# Substitutions in a nanobody against a Perkinsus ADF-H domain

The target is an ADF-H domain-containing protein from Perkinsus.

Target sequence: MSLGITADDAALASFNGFKDNRDKMYVIFNISGSHIVVESDKGKDASYDDFISAIKESGDPRFAVVNVEDGSGSEKIVFVAWPPDLSSGRLKMTYASSREEFVQSLEGVQLKLQATDDGELTVDELMRLAKCDV

Starting nanobody, numbered sequentially rather than by an antibody scheme: QVQLVQSGGGLVQAGGSLRLSCAASVRLSSLGSMGWYRQAPGKQRELVADILSNGSTKYADSGKGRFTISRDNAKNTVYLQMNRLKPEDTAVYYCHADSKYIVGDSAWGQGTQVTVSS

The predicted pose of the binder on its target:
């Protein structure tokens, strides 16, 4: 269990809005000091490629939630953990130790994807998760 | 439900070695990650080593250079090789497995006591 790194109120509010309003494609979070905070978000006119580019942009680990759809109009929320292989080992461990408590605080999220390189974080993988039976 | 059965552990003198084993009831390729945690008396459970489905490994500073996580896919088993053990390594060690795609679908082994005497 992470010692003292928790989502701030704005991050939880952003997630709840994301879940309830269904007007965003994704929300990206980072760890700032002792809190998980919102870094950026985009609406539904963003593509999966836009999300992938955004979460990779810093080169550092990130968390995100992303809406995926299976072609039937049904949407699912996927929690993404992005600890890129080339990022700092210290940062990767900070995110790894915070991940479980954070995702548990995101009520309603049933699917996850952990990706460490470009081969694991792809549009194909997100679309496959959209069809996952949960 | 994934089941994890641990073996190994016990009492060893400082400087010695132990290998912990954790056998999963499913193929390791169906899991997202497996790892080893430990909990010393009065302390919080801490991650020691983690191995992802793609084989990538991560280690806590406390065991880095002395501990090696590995796996044998044919036996559905993950190992923690612990060398040059110190009294500070005394703890209950737990194997953990996380599902690949489902939030909250994880499992813990039963725990194995490791005691390192000076």
């Amino acid at each position: 269990m992470s010692l003292g790194i928790t989502a701030d109120d704005a991050a939880l509010a952003s997630f709840n809005g994301f879940k309830d309003n269904r007007d965003k494609m994704y929300v990206i979070f980072n760890i700032s000091g002792s809190h998980i905070v919102v870094e950026s978000d985009k609406g539904k006119d963003a593509s999966y490629d836009d999300f992938i580019s955004a979460i990779k942009e810093s080169g550092d680990p990130r968390f995100a939630v992303v809406n995926v759809e299976d072609g039937s109009g049904s949407e699912k929320i996927v929690f993404v953990a992005w600890p890129p292989d080339l990022s700092s080992g210290r940062l990767k461990m900070t995110y790894a130790s915070s991940r479980e408590e954070f995702v548990q605080s995101l009520e309603g999220v049933q699917l996850k994807l952990q990706a460490t390189d470009d081969g694991e974080l792809t549009v194909d993988e997100l679309m496959r998760l959209a069809k996952c039976d949960v | 439900q994934v089941q994890l059965v641990q073996s190994g552990g016990g009492l060893v003198q400082a400087g010695g070695s132990l290998r912990l084993s954790c056998a999963a009831s499913v193929r390791l390729s169906s899991l997202g990650s497996m790892g080893w945690y430990r909990q010393a008396p009065g302390k919080q459970r801490e991650l020691v080593a983690d191995i992802l489905s793609n084989g990538s490994t991560k280690y806590a500073d406390s065991g880095k250079g002395r501990f090696t996580i590995s796996r044998d896919n044919a036996k559905n088993t993950v190992y923690l090789q612990m060398n040059r053990l110190k009294p500070e390594d005394t703890a209950v060690y737990y194997c953990h497995a996380d599902s690949k795609y489902i939030v909250g679908d994880s499992a813990w082994g039963q725990g194995t006591q490791v005691t390192v005497s000076s």

All structures and effects on binding described here are computed, not measured.

## Ser53Tyr

Following Ser53Tyr in CDR2, the nanobody is predicted to bind the target better than the starting design does. The starting design cannot be placed reliably, whereas the variant adopts a defined pose in which Tyr53 lies against target Glu120 and hydrogen-bonds to it. A long aromatic side chain tipped with a hydroxyl plausibly supplies both reach and a partner for the carboxylate. This variant becomes the parent.

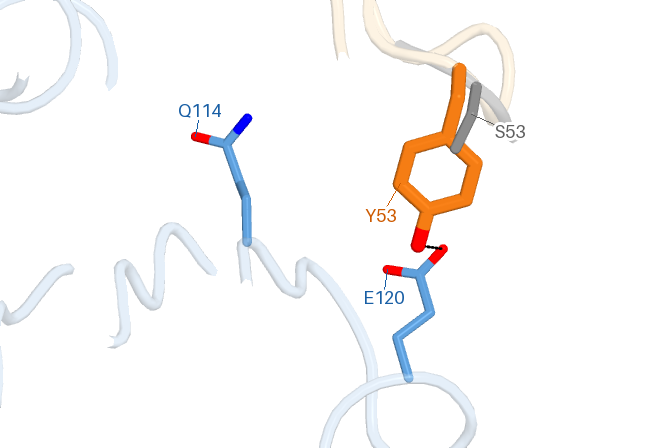
Ser53Tyr, with the old side chain in gray, the new one in orange, and target Gln114 and Glu120 in blue. Only one of the repeated predictions is pictured each time, with dashes for its possible hydrogen bonds; the text follows the consensus of the predictions, so the two can differ.

## Tyr53Leu

The complex bearing Tyr53Leu is likely looser than the parent's, according to the prediction. Leucine offers bulk but cannot hydrogen-bond to target Glu120 through its side chain, and the pose becomes uncertain again. Since serine and leucine both fall short, neither a hydroxyl nor bulk alone seems sufficient. Tyr53 stays.

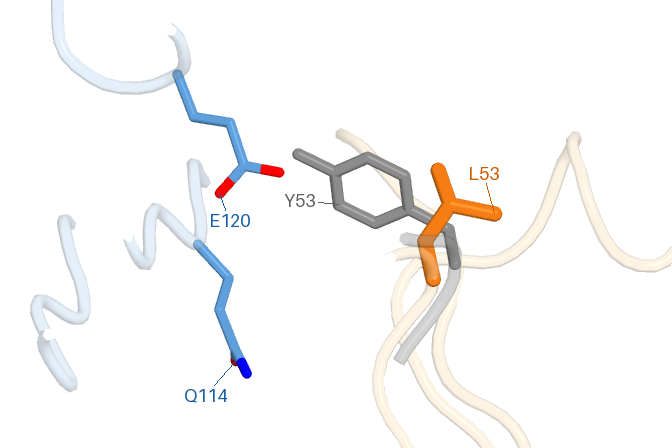
Tyr53Leu beside target Gln114 and Glu120.

## Tyr59Leu

Consider Tyr59Leu in CDR2, which leaves predicted binding about the same. Either side chain only grazes target Met93, so there appears to be little to gain or lose. Binder Lys58 picks up a contact with that methionine, to no evident benefit, and the parent keeps Tyr59.

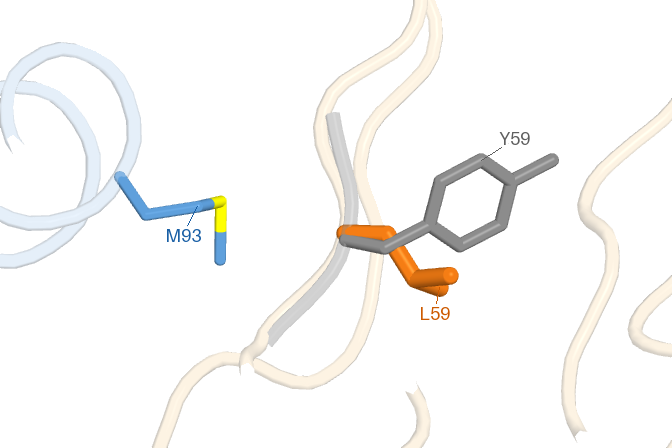
Tyr59Leu beside target Met93.

## Asp98Lys

Owing to Asp98Lys in CDR3, the modelled complex weakens greatly. Asp98 forms salt bridges with target Arg99 and Lys112. Lysine would bring a positive charge to these two cations, which probably explains why the variant has no reliable pose. Asp98 is retained.

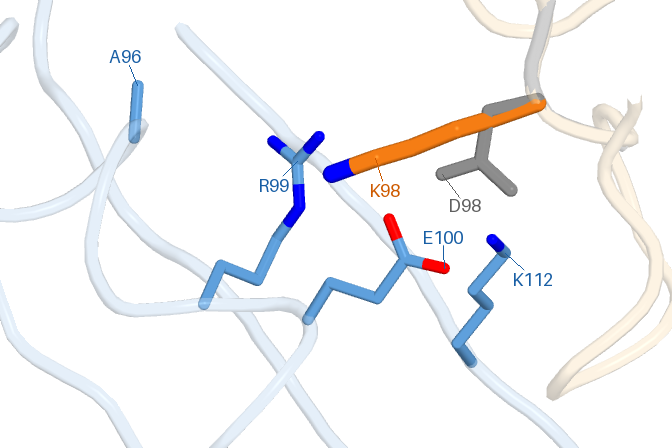
Asp98Lys laid onto the parent's pose, with target Ala96, Arg99, Glu100 and Lys112.

## Asn54Asp

Following Asn54Asp in CDR2, the target is expected to be bound less well than by the parent. Asn54 hydrogen-bonds to target Thr116 and Glu120, but the variant cannot be placed with confidence. Aspartate preserves the shape while trading a hydrogen-bond donor for a negative charge, which the glutamate presumably repels. The parent is unchanged.

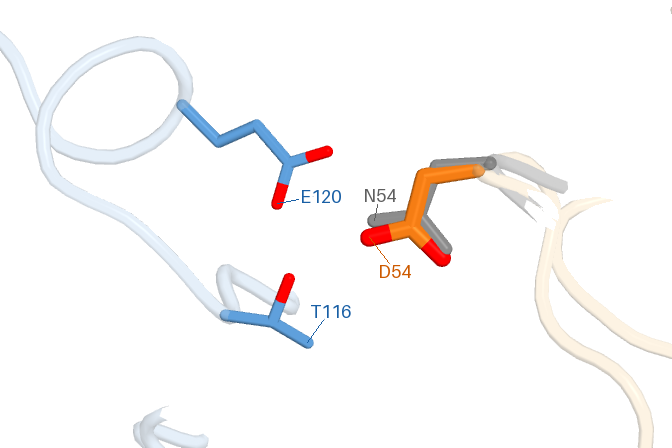
Asn54Asp laid onto the parent's pose, with target Thr116 and Glu120.

## Tyr101Trp

The complex bearing Tyr101Trp in CDR3 is predicted to be far looser than the parent's. Tyr101 pairs its backbone with that of target Lys112, hydrogen-bonds to target Glu125 and Arg128, and rests against target Arg128 and Leu129. With tryptophan, no dependable pose emerges. The indole lacks a hydroxyl and may be too broad for this site, so tyrosine stays.

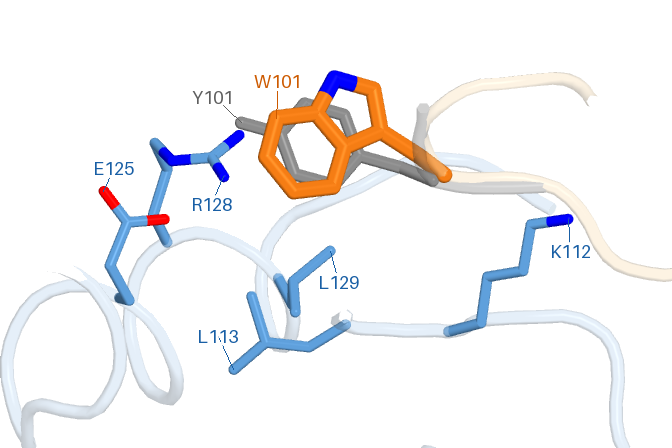
Tyr101Trp among target Lys112, Leu113, Glu125, Arg128 and Leu129.

## Asp98Leu

Consider Asp98Leu, which sharply worsens predicted binding. Leucine cannot form the salt bridges to target Arg99 and Lys112, and the pose is again uncertain. Because a neutral replacement is also so costly, the negative charge itself appears to matter. The parent keeps Asp98.

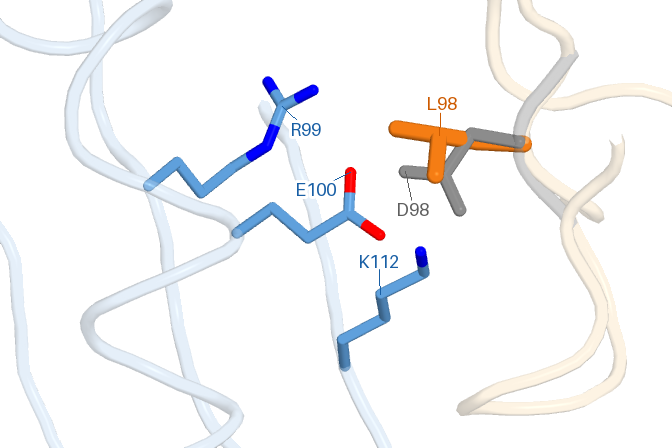
Asp98Leu laid onto the parent's pose, with target Arg99, Glu100 and Lys112.

## Ser106Arg

Owing to Ser106Arg in CDR3, the computed complex weakens. Ser106 has no consistent target contact in this parent, so no lost bond explains why the variant lacks a settled pose. Crowding or repulsion near target Arg99 is only a possibility. The substitution is dropped.

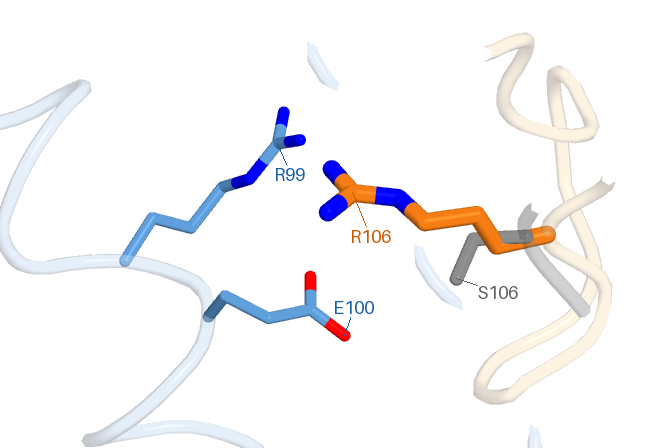
Ser106Arg near target Arg99 and Glu100.

## Ser99Gly

Following Ser99Gly in CDR3, predicted binding is far better than the parent's. Both residues make a backbone hydrogen bond to target Lys112, and the differences lie elsewhere. Binder Ser33 gains a hydrogen bond to target Arg99, binder Leu47 meets target Ser97, and binder Lys58 shifts from target Ala96 to Met93. Binder Tyr101 stops packing against target Arg128.

Glycine permits backbone conformations that other residues resist, and it may let the whole nanobody settle more comfortably. This variant becomes the parent.

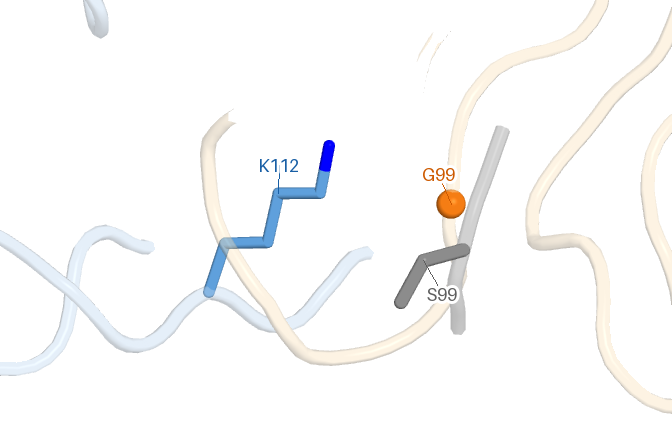
Ser99Gly beside target Lys112.

## Gly99Lys

The complex bearing Gly99Lys is expected to be looser than the parent's. The backbone bond to target Lys112 survives, and binder Asp98 even loses an unfavorable approach to target Glu100, so the contacts do not explain the decline. A need for flexibility or small size would fit both serine and lysine faring worse than glycine, which stays.

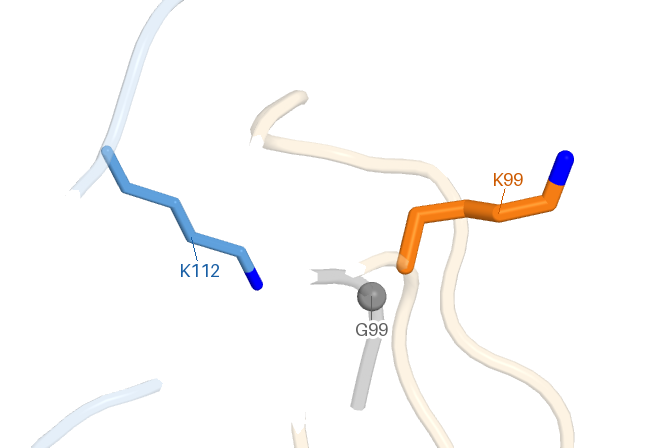
Gly99Lys beside target Lys112.

## Lys58Ile

Consider Lys58Ile in CDR2, which improves predicted binding. Both side chains lie against target Lys92 and Met93. Isoleucine probably suits them better because it offers a nonpolar surface to the methionine without placing a positive charge beside the target lysine. This variant becomes the parent.

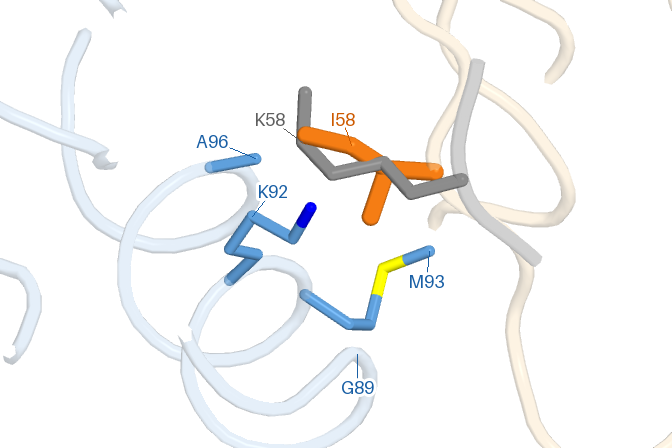
Lys58Ile with target Gly89, Lys92, Met93 and Ala96.

## His96Asp

Owing to His96Asp in CDR3, the modelled complex weakens. His96 hydrogen-bonds to target Glu100, whereas aspartate finds no lasting partner. Binder Ser106 also loses its bond to that glutamate, and binder Asp98 comes up against it while giving up the salt bridge to target Lys112. An extra negative charge seems to unsettle this polar network, and His96 is retained.

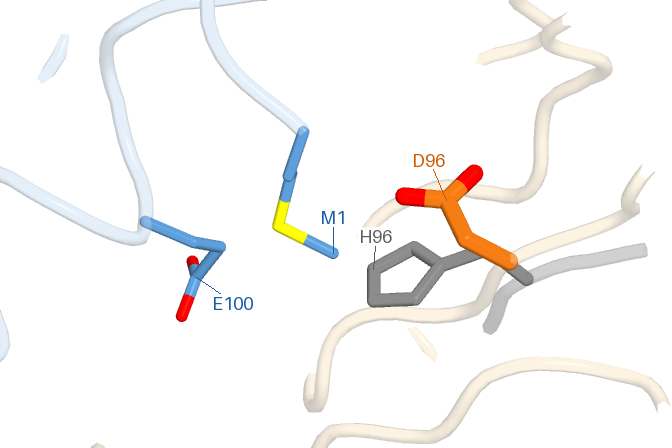
His96Asp with target Met1 and Glu100.

## Ile58Tyr

Following Ile58Tyr, the target is predicted to be bound about as well as by the parent. Tyrosine preserves the packing against target Lys92 and Met93, while binder Ser56 loses a hydrogen bond to target Asp85. The site evidently has room for a ring, but without a gain Ile58 stays.

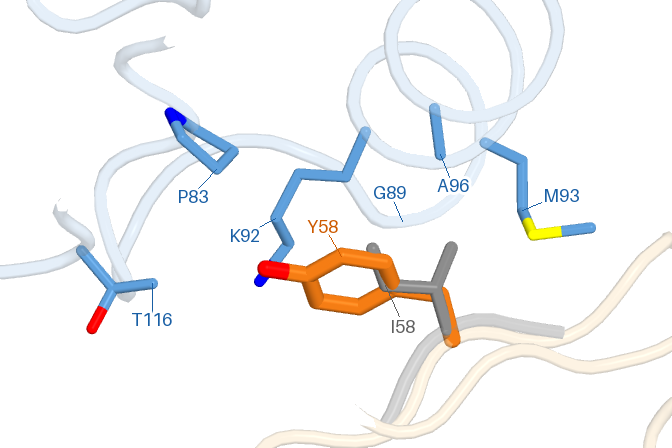
Ile58Tyr with target Pro83, Gly89, Lys92, Met93, Ala96 and Thr116.

## Tyr59Leu, revisited

The complex bearing Tyr59Leu is computed to be about as tight as the current parent's. As before, both residues merely brush target Met93, which suggests that this position is peripheral. The substitution is not carried forward.

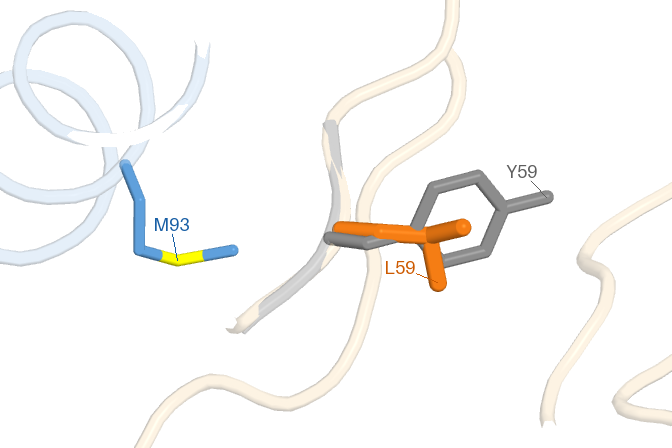
Tyr59Leu near target Met93.

## Tyr101Leu

Consider Tyr101Leu, which worsens predicted binding. Leucine keeps the backbone pairing with target Lys112 and nestles against target Leu111 and Cys132 instead of Leu129, while binder Gly32 gains a backbone hydrogen bond to target Gln114. These contacts apparently cannot replace the lost hydrogen bonds to target Glu125 and Arg128. Together with the tryptophan variant, this points to the phenolic hydroxyl as important. Tyr101 stays.

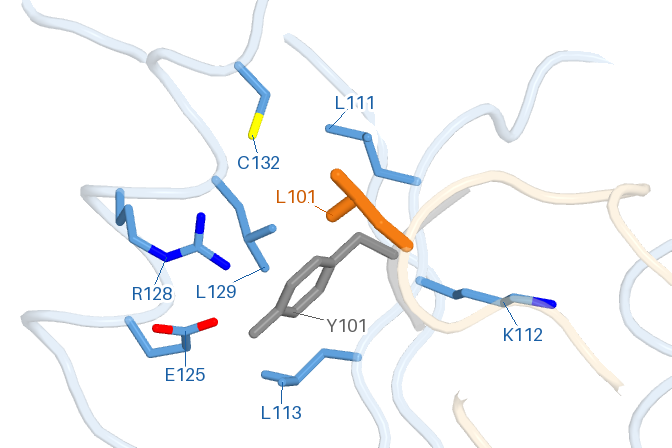
Tyr101Leu among target Leu111, Lys112, Glu125, Arg128, Leu129 and Cys132.

## Ile58Phe

With Ile58Phe, the modelled complex stays about as strong as before. Phenylalanine retains the contacts with target Lys92 and Met93 and also reaches target Pro83 and Ala96. Isoleucine, tyrosine and phenylalanine perform alike, suggesting that uncharged packing matters more here than added size. The parent keeps Ile58.

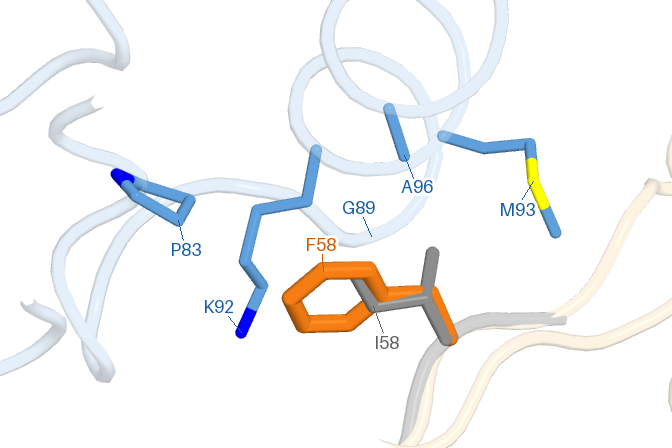
Ile58Phe with target Pro83, Gly89, Lys92, Met93 and Ala96.

## The resulting design

The best design is Ser53Tyr/Lys58Ile/Ser99Gly. It has a confidently modelled interface and is predicted to bind far better than the starting nanobody.

Final sequence: QVQLVQSGGGLVQAGGSLRLSCAASVRLSSLGSMGWYRQAPGKQRELVADILYNGSTIYADSGKGRFTISRDNAKNTVYLQMNRLKPEDTAVYYCHADGKYIVGDSAWGQGTQVTVSS

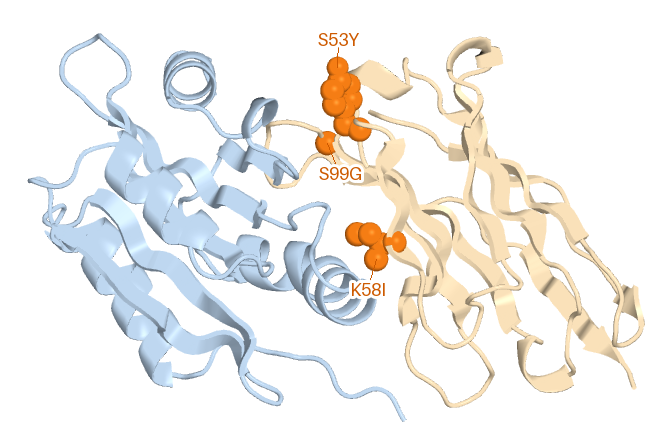
The whole final complex, with the target in pale blue, the binder in pale orange and the Ser53Tyr/Lys58Ile/Ser99Gly side chains as orange spheres.

## What the predictions favor

The predictions favor a CDR3 that runs along target residues 110 to 112. Binder Tyr101 and Val103 pair with the backbone there, and the valine adds nonpolar packing. Glycine is preferred at binder position 99, tyrosine at 101 for its hydrogen bonds, and aspartate at 98 to bridge target Arg99 and Lys112. Binder His96 and Ser106 supply partners for target Glu100.

In CDR2, the predictions favor a neutral amide at 54, facing target Thr116 and Glu120, and an uncharged, largely hydrophobic residue at 58, against the target helix carrying Lys92 and Met93. Tyrosine is the best residue tried at 53, although its early contact with target Glu120 is not among those of the final interface. Position 59 tolerates tyrosine or leucine. Framework Gln44, Leu47 and Asp61 also meet the target, but no variant tests their importance.

The changes to avoid in the binder, on these predictions, are removing the negative charge at 98, adding one at 54 or 96 near target glutamates, replacing Tyr53 or Tyr101 with a residue lacking the hydroxyl, restoring a side chain at 99, and placing arginine at 106.